The target is the allosteric (dimerisation) domain-containing protein of 2-isopropylmalate synthase LeuA, from the Terrabacteria group.

Target sequence: MIASAAMQVPATYVLNNYNITASNITSSMAYMKLEKAGQMIEGIAIGDGPVDAAFLAIENILGCHYELDDFQIRSVTEGREAMGETVVKLRSGGKLYSGRGISTDIVGSSIQAYISAVNKIVYEEVEA

Starting antibody Fv, with VH and VL each numbered sequentially: VH: EVQLQQSGAELVRPGALVKLSCKASGFTVYDNFIHWVKQRPEQGLELIGWIFAAAGIAIYDPKFQDKASITADTSSNTAYLQLSSLTSEDTAVYYCARHIHQSLNYWGQGTTLTVSS VL: DIKMTQSPSSMSASLGESVTITCKASRDVYNRLSWYQQKPWKSPKTLIYYADRLADGVPSRFSGSGSGQDYSLTISSLESDDTATYYCLQLYDVLGTFGSGTKLELK

A model of the two together, with the target as the first chain:
Amino acid sequence: MIASAAMQVPATYVLNNYNITASNITSSMAYMKLEKAGQMIEGIAIGDGPVDAAFLAIENILGCHYELDDFQIRSVTEGREAMGETVVKLRSGGKLYSGRGISTDIVGSSIQAYISAVNKIVYEEVEA
Amino acid sequence: EVQLQQSGAELVRPGALVKLSCKASGFTVYDNFIHWVKQRPEQGLELIGWIFAAAGIAIYDPKFQDKASITADTSSNTAYLQLSSLTSEDTAVYYCARHIHQSLNYWGQGTTLTVSS
Amino acid sequence: DIKMTQSPSSMSASLGESVTITCKASRDVYNRLSWYQQKPWKSPKTLIYYADRLADGVPSRFSGSGSGQDYSLTISSLESDDTATYYCLQLYDVLGTFGSGTKLELK
């Protein structure tokens, strides 16, 4: 059994939905809705690209910033449907927290990865 | 090539309503962020709000929530700032600006609004 | 609601000197800070974005620095054309906030 694959924490923040614009020229807008303890929390941000806008929108919901220490995207499926995996590492309190997301949508997998890492940070802060 | 051309100076009476325009060239208003900025005589810059027409979203500073309405007309490639219930406090130069790289990189020339009692 | 405290409100300096203008945010704005120059009767012009990146066509004697809540604009080798009002702007939150401005006059 792999320890990293078995590391799970409660989903304090759950992705409800998002809407994100992308352009090769202009800034991106992200609308983000997360659920925490049955309450919907909305965030909006303008970023330099769709992923940057999404992460800023999440940070606006959280009221804090996490330094993005690593960000990797790769194709992980074979056959007829491509799936993208994103792995992010967020730095908080000198520690690194890894999150992973998988989706047919690279922006979607990146959002999932970010929220996964955030949930680990929030869980450790509560348990400390 | 990127240009924001604003409408001409306005002289209006208190209580009136005015609609200022900001016509874009070199890019489309539909999928760009257009901000509106107020500057009273001899005063600093003050953000009113912004519009992103592709998402149907306009955001306002709370102090302008009941004063300003920001819209866009994609067919004419023009953004608008409407100001209602005008008072002498609304006498100012109004700028539109395009948001790029987490900054306001391209500015219109400004429209002077004078509210004369 | 993020407040931007810009100082000084005005200053005088001589040609060739170096001056520094500061902005302090009421919270961390994570380098989402830009600097603008506005000459009388003119639209503002972007100098610096992302705290320390020089905008296209801006002379390298303008530089930005800082992080967290504390940011600075430095103008080295002052020229007479630098007489203007300077503003910082944070765009970390959804609304953004300008500093109150710094009027620079050359003696």
């Amino acid at each position: 059994m792999i320890a990293s694959a078995a590391m799970q924490v409660p989903a304090t923040y759950v992705l409800n939905n998002y809407n994100i614009t992308a352009s090769n020229i202009t800034s991106s807008m992200a609308y983000m809705k997360l659920e925490k303890a049955g309450q919907m929390i909305e965030g909006i941000a303008i970023g330099d690209g769709p992923v940057d806008a999404a992460f800023l929108a999440i940070e606006n919901i959280l009221g804090c910033h996490y330094e993005l220490d690593d960000f990797q995207i790769r194709s992980v499926t074979e056959g007829r449907e491509a799936m993208g995996e994103t792995v992010v590492k967020l730095r908080s309190g000198g520690k690194l927290y890894s999150g992973r997301g998988i989706s047919t949508d690279i922006v979607g997998s990146s959002i999932q990865a970010y929220i996964s890492a955030v949930n680990k940070i929030v869980y450790e802060e509560v348990e400390a | 090539e990127v240009q924001l051309q604003q409408s001409g100076a306005e002289l209006v009476r208190p209580g009136a309503l005015v609609k200022l325009s900001c016509k874009a060239s070199g890019f489309t208003v539909y999928d760009n962020f257009i901000h509106w900025v107020k500057q009273r005589p001899e005063q600093g810059l003050e953000l009113i709000g912004w519009i992103f027409a592709a998402a149907g979203i306009a955001i306002y500073d709370p102090k302008f929530q009941d004063k300003a309405s920001i819209t866009a007309d994609t067919s004419s490639n023009t953004a608008y700032l409407q100001l209602s219930s005008l008072t002498s406090e609304d006498t100012a130069v109004y700028y539109c600006a395009r948001h790029i790289h987490q900054s306001l990189n391209y500015w219109g020339q400004g429209t002077t609004l004078t509210v004369s009692s | 609601d993020i407040k931007m405290t810009q100082s000084p409100s005005s200053m005088s300096a001589s040609l060739g000197e170096s001056v520094t203008i500061t902005c302090k945010a009421s919270r961390d704005v994570y380098n989402r800070l830009s600097w603008y120059q506005q000459k009388p009767w003119k639209s503002p012009k972007t100098l610096i974005y992302y705290a320390d990146r020089l905008a296209d066509g801006v002379p390298s004697r303008f530089s930005g620095s800082g992080s967290g809540q504390d940011y600075s604009l430095t103008i080295s080798s002052l020229e007479s054309d630098d007489t203007a009002t300077y503003y910082c702007l944070q765009l970390y939150d959804v609304l953004g906030t300008f500093g109150s401005g710094t009027k620079l006059e050359l003696k």

All structures and binding outcomes described here are computer predictions, not measurements.

Trial 1. In the starting design, our first reference, VL Arg32 in CDR-L1 forms a salt bridge with target Asp52 and rests against Leu56 on the same helix. What happens with R32N, a shorter, neutral side chain?

Result: The swap is predicted to impair binding severely, and the reference stays. The antibody can no longer be placed on the target with confidence, so there are no new contacts to read. Asparagine probably lacks both the charge to pair with Asp52 and the length to cover Leu56.

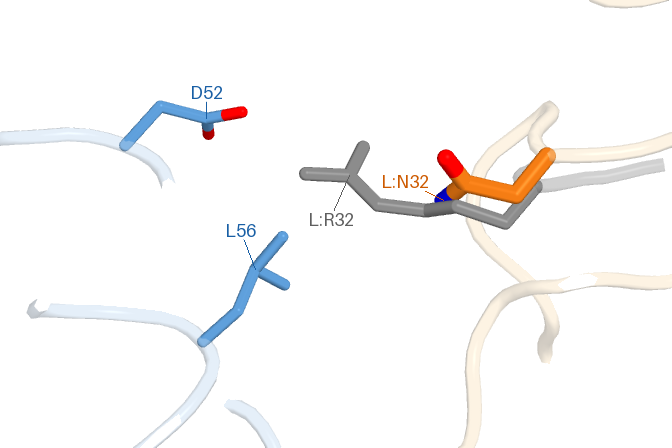
VL R32N beside target Asp52 and Leu56, with the old side chain in gray, the new one in orange and target residues in blue. These views use one predicted model apiece and draw its polar contacts as dashes; a bond that most other predictions lack is treated as absent in the text.

Trial 2. VL Tyr92 in CDR-L3 also lies against target Leu56. How does Y92R, which trades the ring for a flexible, positively charged chain, compare?

Result: Predicted binding is about the same, so the swap is not kept. Arginine still leans on Leu56 and adds a salt bridge to target Glu59. Exposed charge pairs often gain little, because both partners must give up favorable interactions with water, and that may be the case here.

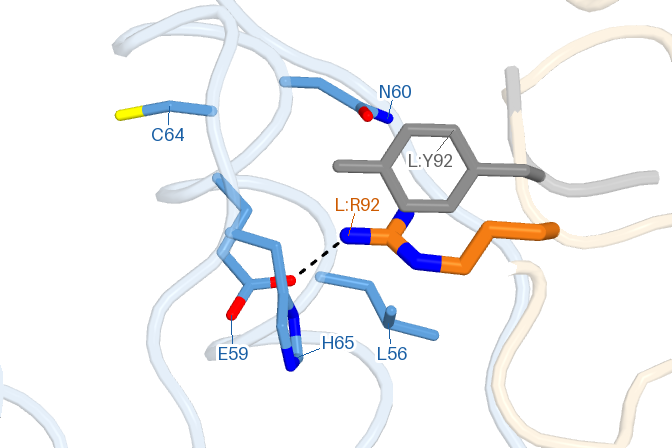
VL Y92R with target Leu56, Glu59, Asn60, Cys64 and His65.

Trial 3. VH Ile100 in CDR-H3 only grazes the target loop made of Ile25, Thr26 and Ser27. What does trimming it by one carbon, I100V, do?

Result: Affinity is expected to stay much as it was, and the reference stands. Valine just brushes Ser27. Neither nonpolar side chain engages the loop closely, so there was probably little to lose.

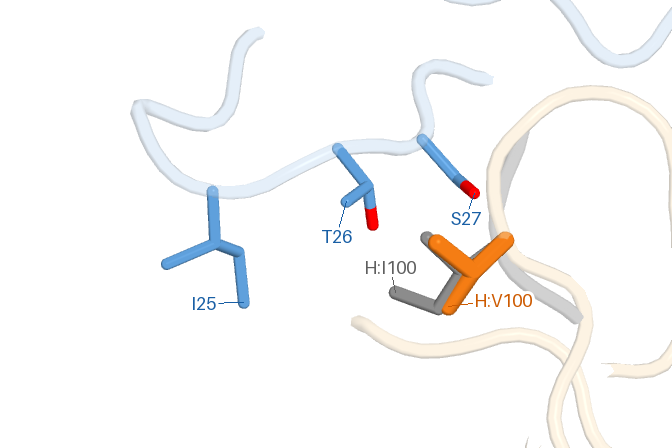
VH I100V next to target Ile25, Thr26 and Ser27.

Trial 4. Return to VL Tyr92 and its contact with target Leu56. What about the larger aromatic ring of Y92W?

Result: The design is predicted to bind about as well as the reference, which is retained. Tryptophan covers Leu56 as tyrosine did, and its extra surface appears to find no new partner.

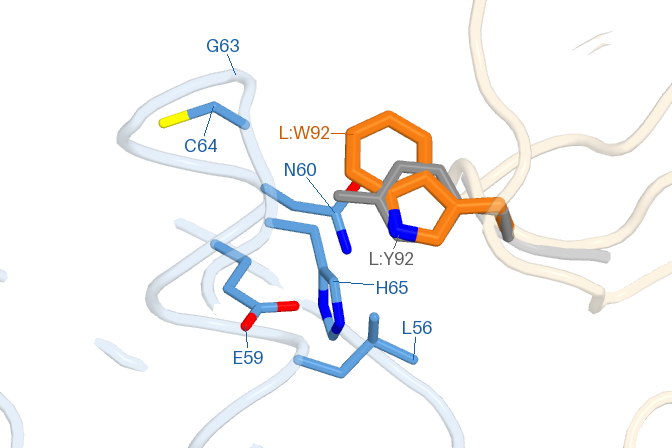
VL Y92W with target Leu56, Glu59, Asn60, Gly63, Cys64 and His65.

Trial 5. VH Phe52 in CDR-H2 sits on target Thr21 and Met29, while VL Tyr50 in CDR-L2 touches target Asp48 and hydrogen bonds to it. What follows when both rings are replaced, by VH F52L and VL Y50T?

Result: The pair is expected neither to help nor to hurt appreciably, and is not carried forward. Leu52 keeps the Thr21 and Met29 contacts, Thr50 has no lasting contact with the target, and VH Ile100 settles against target Thr26. Neither ring seems essential, although a gain from one swap could be hiding a loss from the other.

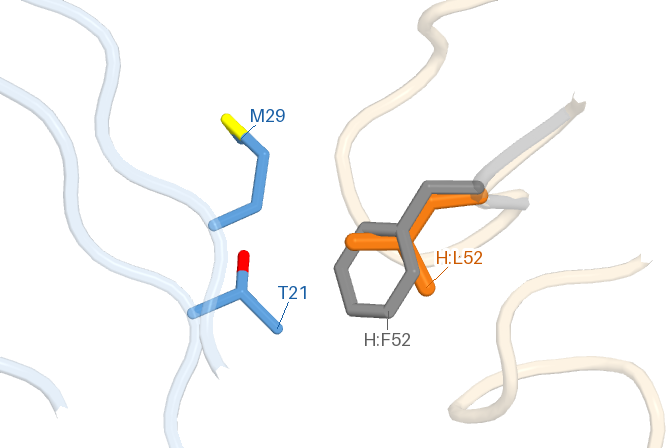
VH F52L against target Thr21 and Met29.

Trial 6. VH Ile100 is still only skimming target Ile25, Thr26 and Ser27. How does I100N, similar in size but polar, fare?

Result: This swap is predicted to improve binding, and the design becomes the reference. Asn100 hydrogen bonds to the backbone of Ile25 and Ser27 and to the Ser27 side chain, and it packs against Thr26. The backbone of neighboring VH His101 also gains a hydrogen bond to Ser27. An amide can both donate and accept hydrogen bonds, so it likely satisfies exposed polar groups on this loop that isoleucine and valine could not.

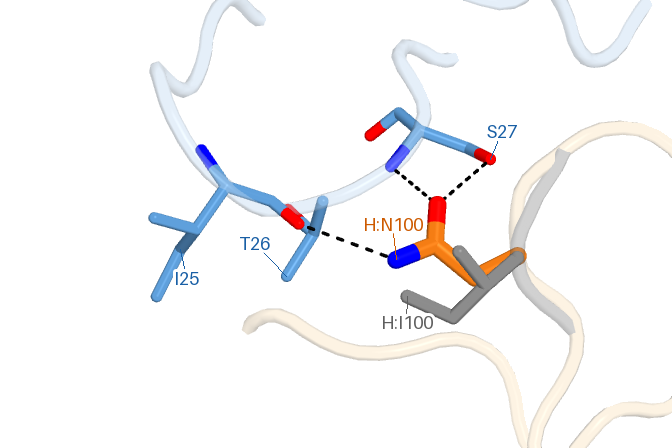
VH I100N alongside target Ile25, Thr26 and Ser27.

Trial 7. In the new reference, VL Tyr92 contacts target Leu56 and also hydrogen bonds to Glu59. What does the small amide of Y92N do here?

Result: A large loss of affinity is predicted, with no reliable placement of the antibody, and Tyr92 stays. Tyrosine, arginine and tryptophan are all large enough to lie across Leu56. Asparagine probably falls short, which suggests that size and reach matter more here than aromaticity.

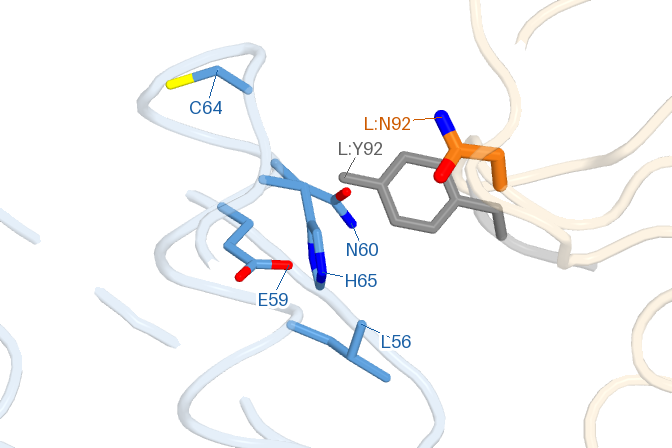
VL Y92N with target Leu56, Glu59, Asn60, Cys64 and His65.

Trial 8. VL Arg32 continues to pair with target Asp52 and press on Leu56. How does R32F, bulky but uncharged, perform?

Result: The variant is predicted to bind far more weakly and is set aside. No dependable arrangement of the complex emerges. A ring could in principle cover leucine, but it cannot balance the charge of Asp52, so bulk alone seems insufficient.

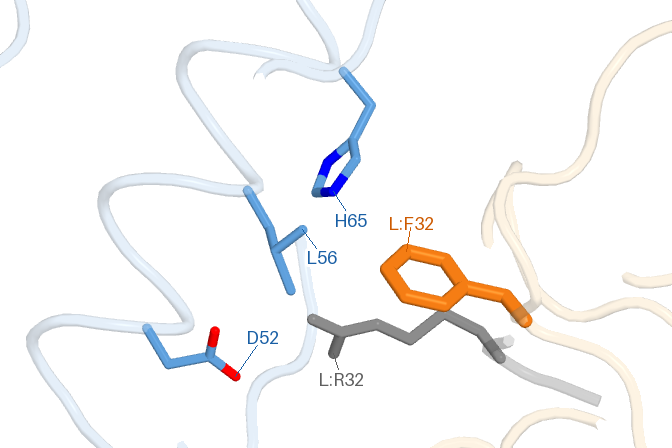
VL R32F near target Asp52, Leu56 and His65.

Trial 9. In CDR-H2, VH Ala54 has no persistent target contact, and VH Ile57 touches target Met29. What comes of making A54E and I57T together?

Result: Together they are expected to enhance affinity, and both enter the reference. Glu54 reaches target Thr21, Thr57 maintains the Met29 contact, and VH Trp50 now packs against Met29 too. The longer side chain at 54 may extend the interface, while the smaller one at 57 may let the tryptophan approach. This trial cannot tell us how much each contributes.

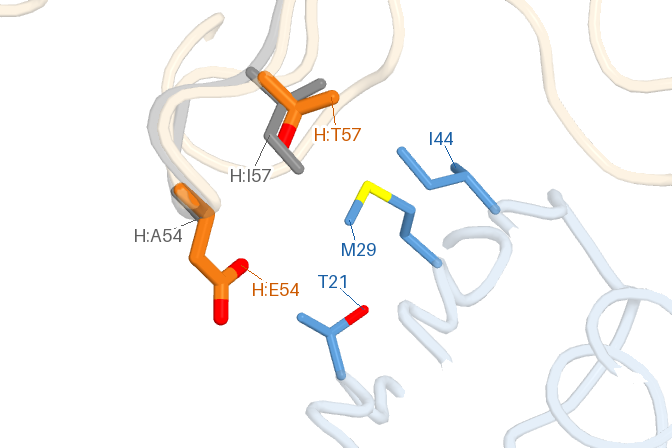
VH I57T and A54E with target Thr21, Met29 and Ile44.

Trial 10. VH Asn32 in CDR-H1 makes only glancing contact with target Thr26. What is the effect of N32D, which keeps the shape and adds a negative charge?

Result: The swap is expected to hurt, so Asn32 remains. Aspartate makes no consistent target contact. In CDR-H3, VH Asn100 loses its hydrogen bonds to the backbone of target Ile25 and Ser27, and the VH His101 backbone lets go of Ser27. Asn32 may therefore help position the adjacent loop, showing how a residue at the margin can matter indirectly.

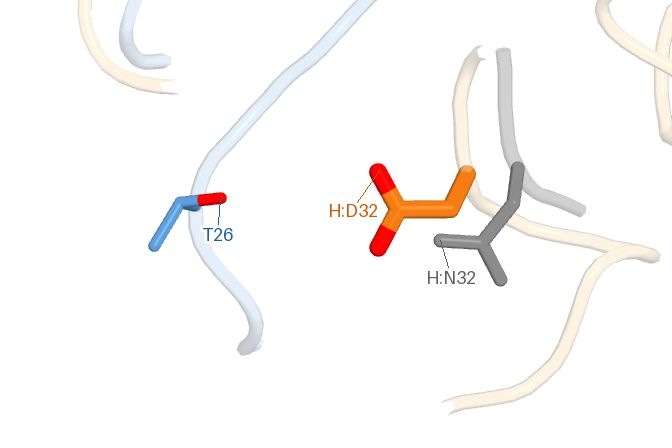
VH N32D beside target Thr26.

Trial 11. VH Ala55 in CDR-H2 nestles against target Met29, and VH His101 in CDR-H3 uses its backbone to hydrogen bond to target Ser27. What if both are enlarged, with A55V and H101Y?

Result: The double swap is predicted to bind worse, and neither change is kept. Val55 still touches Met29, and Tyr101 preserves the backbone bond to Ser27. These contacts do not explain the decline, nor can it be assigned to either swap alone.

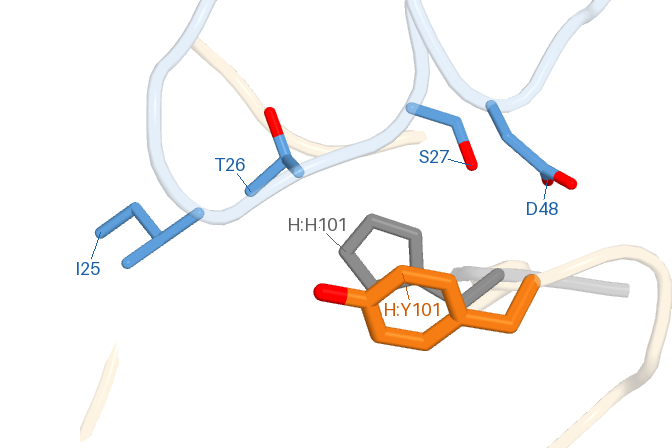
VH H101Y with target Ile25, Thr26, Ser27 and Asp48.

Trial 12. VH His35 in CDR-H1 lies at the fringe of target Ile46, hardly making contact. What does the longer, charged side chain of H35R bring?

Result: It is expected to reduce affinity, and the reference is unchanged. Arginine likewise only brushes Ile46, so the contacts offer no explanation. Position 35 usually points toward the junction of VH and VL, where a long charged group may be hard to accommodate.

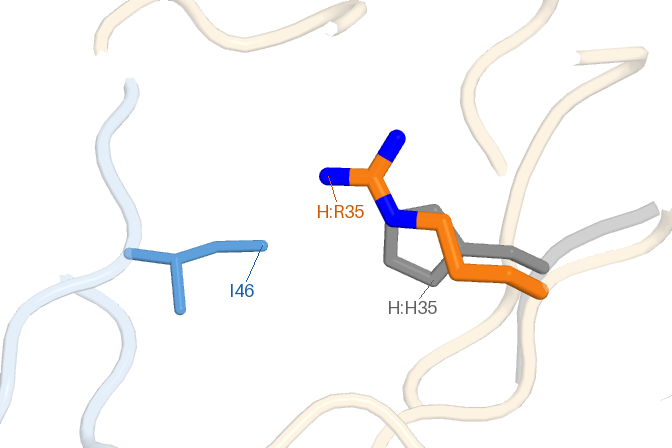
VH H35R near target Ile46.

Trial 13. VH Glu54, introduced in trial 9, rests against target Thr21. How does the imidazole ring of E54H compare?

Result: Weaker binding is predicted, so Glu54 is retained. Histidine still touches Thr21, but VH Phe33 loses its contact with target Ser28. Simply reaching Thr21 seems not to be enough. Glutamate's flexibility or charge may suit this edge better than a ring that could nudge its neighbors.

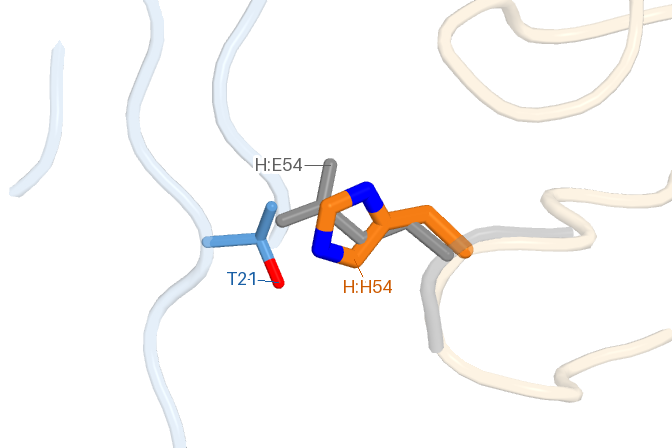
VH E54H against target Thr21.

Trial 14. Consider again VL Arg32, with its salt bridge to target Asp52 and its contact with Leu56. What happens with the branched hydrocarbon of R32I?

Result: Isoleucine is predicted to impair binding, and Arg32 stays. Ile32 keeps the Leu56 contact but cannot form the salt bridge. Across the interface, VH Asn100 loses its hold on target Thr26 and the Ile25 backbone, and the VH His101 backbone bond to Ser27 disappears. Taken with the asparagine and phenylalanine variants, this suggests that the Asp52 charge pair helps seat the whole antibody.

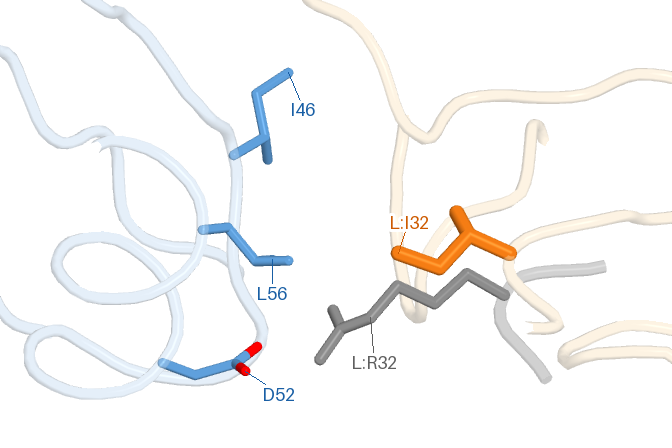
VL R32I with target Ile46, Asp52 and Leu56.

Trial 15. VL Tyr30 in CDR-L1 lies against His65, in a target loop. What does the short, acidic side chain of Y30D do there?

Result: The design is predicted to bind much more tightly and becomes the reference. Asp30 stays against His65 and now hydrogen bonds to it. Around it, VL Asp28 packs against His65, VL Arg27 hydrogen bonds to the backbone of target Gly63, and VL Tyr92 to that of Cys64, although VH Asn100 loses its contact with Thr26. A carboxylate is a good partner for a histidine NH, and removing the bulky ring probably lets the VL loops draw closer to the target.

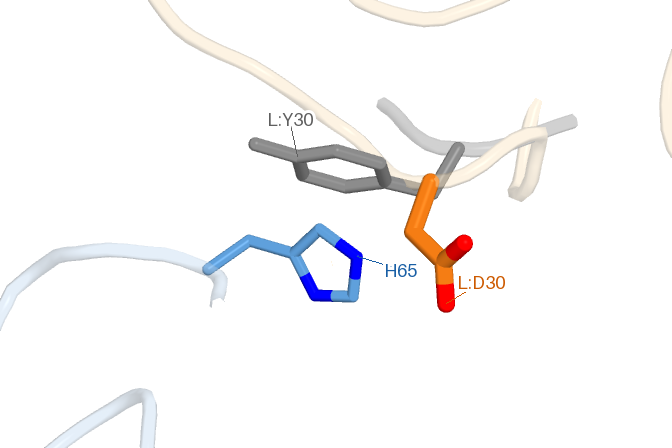
VL Y30D beside target His65.

The best design overall carries VH A54E, I57T and I100N together with VL Y30D. It is predicted to bind far better than the starting antibody, and its interface is modelled with confidence.

Final sequence: VH: EVQLQQSGAELVRPGALVKLSCKASGFTVYDNFIHWVKQRPEQGLELIGWIFAEAGTAIYDPKFQDKASITADTSSNTAYLQLSSLTSEDTAVYYCARHNHQSLNYWGQGTTLTVSS VL: DIKMTQSPSSMSASLGESVTITCKASRDVDNRLSWYQQKPWKSPKTLIYYADRLADGVPSRFSGSGSGQDYSLTISSLESDDTATYYCLQLYDVLGTFGSGTKLELK

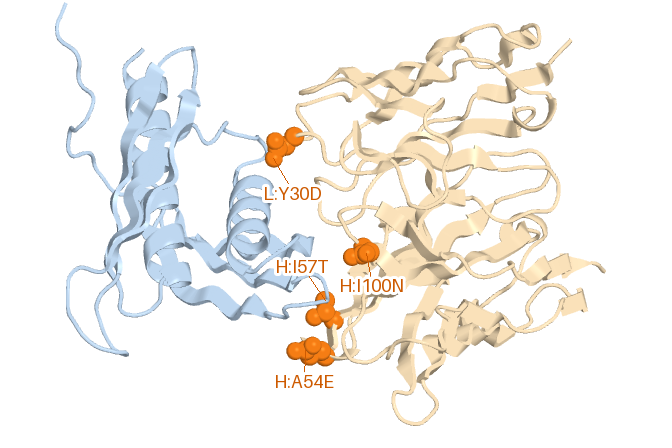
The whole final complex, with the target in pale blue, the antibody in pale orange and the side chains that differ from the start as orange spheres.

So what does this target want from a binder? On its helix, the predictions favor arginine at VL 32, pairing with target Asp52 while covering Leu56, and a large side chain at VL 92 lying over that same leucine. Tyrosine, tryptophan and arginine all serve at 92. At target His65, they favor a small hydrogen bond acceptor, aspartate at VL 30, over tyrosine.

On the target's strands, Met29, Ile44 and Ile46 offer a nonpolar surface, covered by VH Phe33, Trp50, Phe52 and His99 and VL Val94, with VH Gln102 hydrogen bonding to the Ile46 backbone. Of these binder positions only VH 52 was varied, so their importance is inferred from contacts. Beside this patch, the predictions favor VH Glu54 and Thr57 as a pair.

Near the target loop from Ile25 to Ser27, they favor asparagine at VH 100 over a nonpolar residue. Its hydrogen bonds are not among the firm contacts of the final model, however, where VH His101 bonds to target Asp48, so the details there are less certain.

The predictions argue against neutral replacements for VL Arg32, a short side chain such as asparagine at VL 92, aspartate at VH 32, arginine at VH 35, histidine at VH 54, and the combination of valine at VH 55 with tyrosine at VH 101.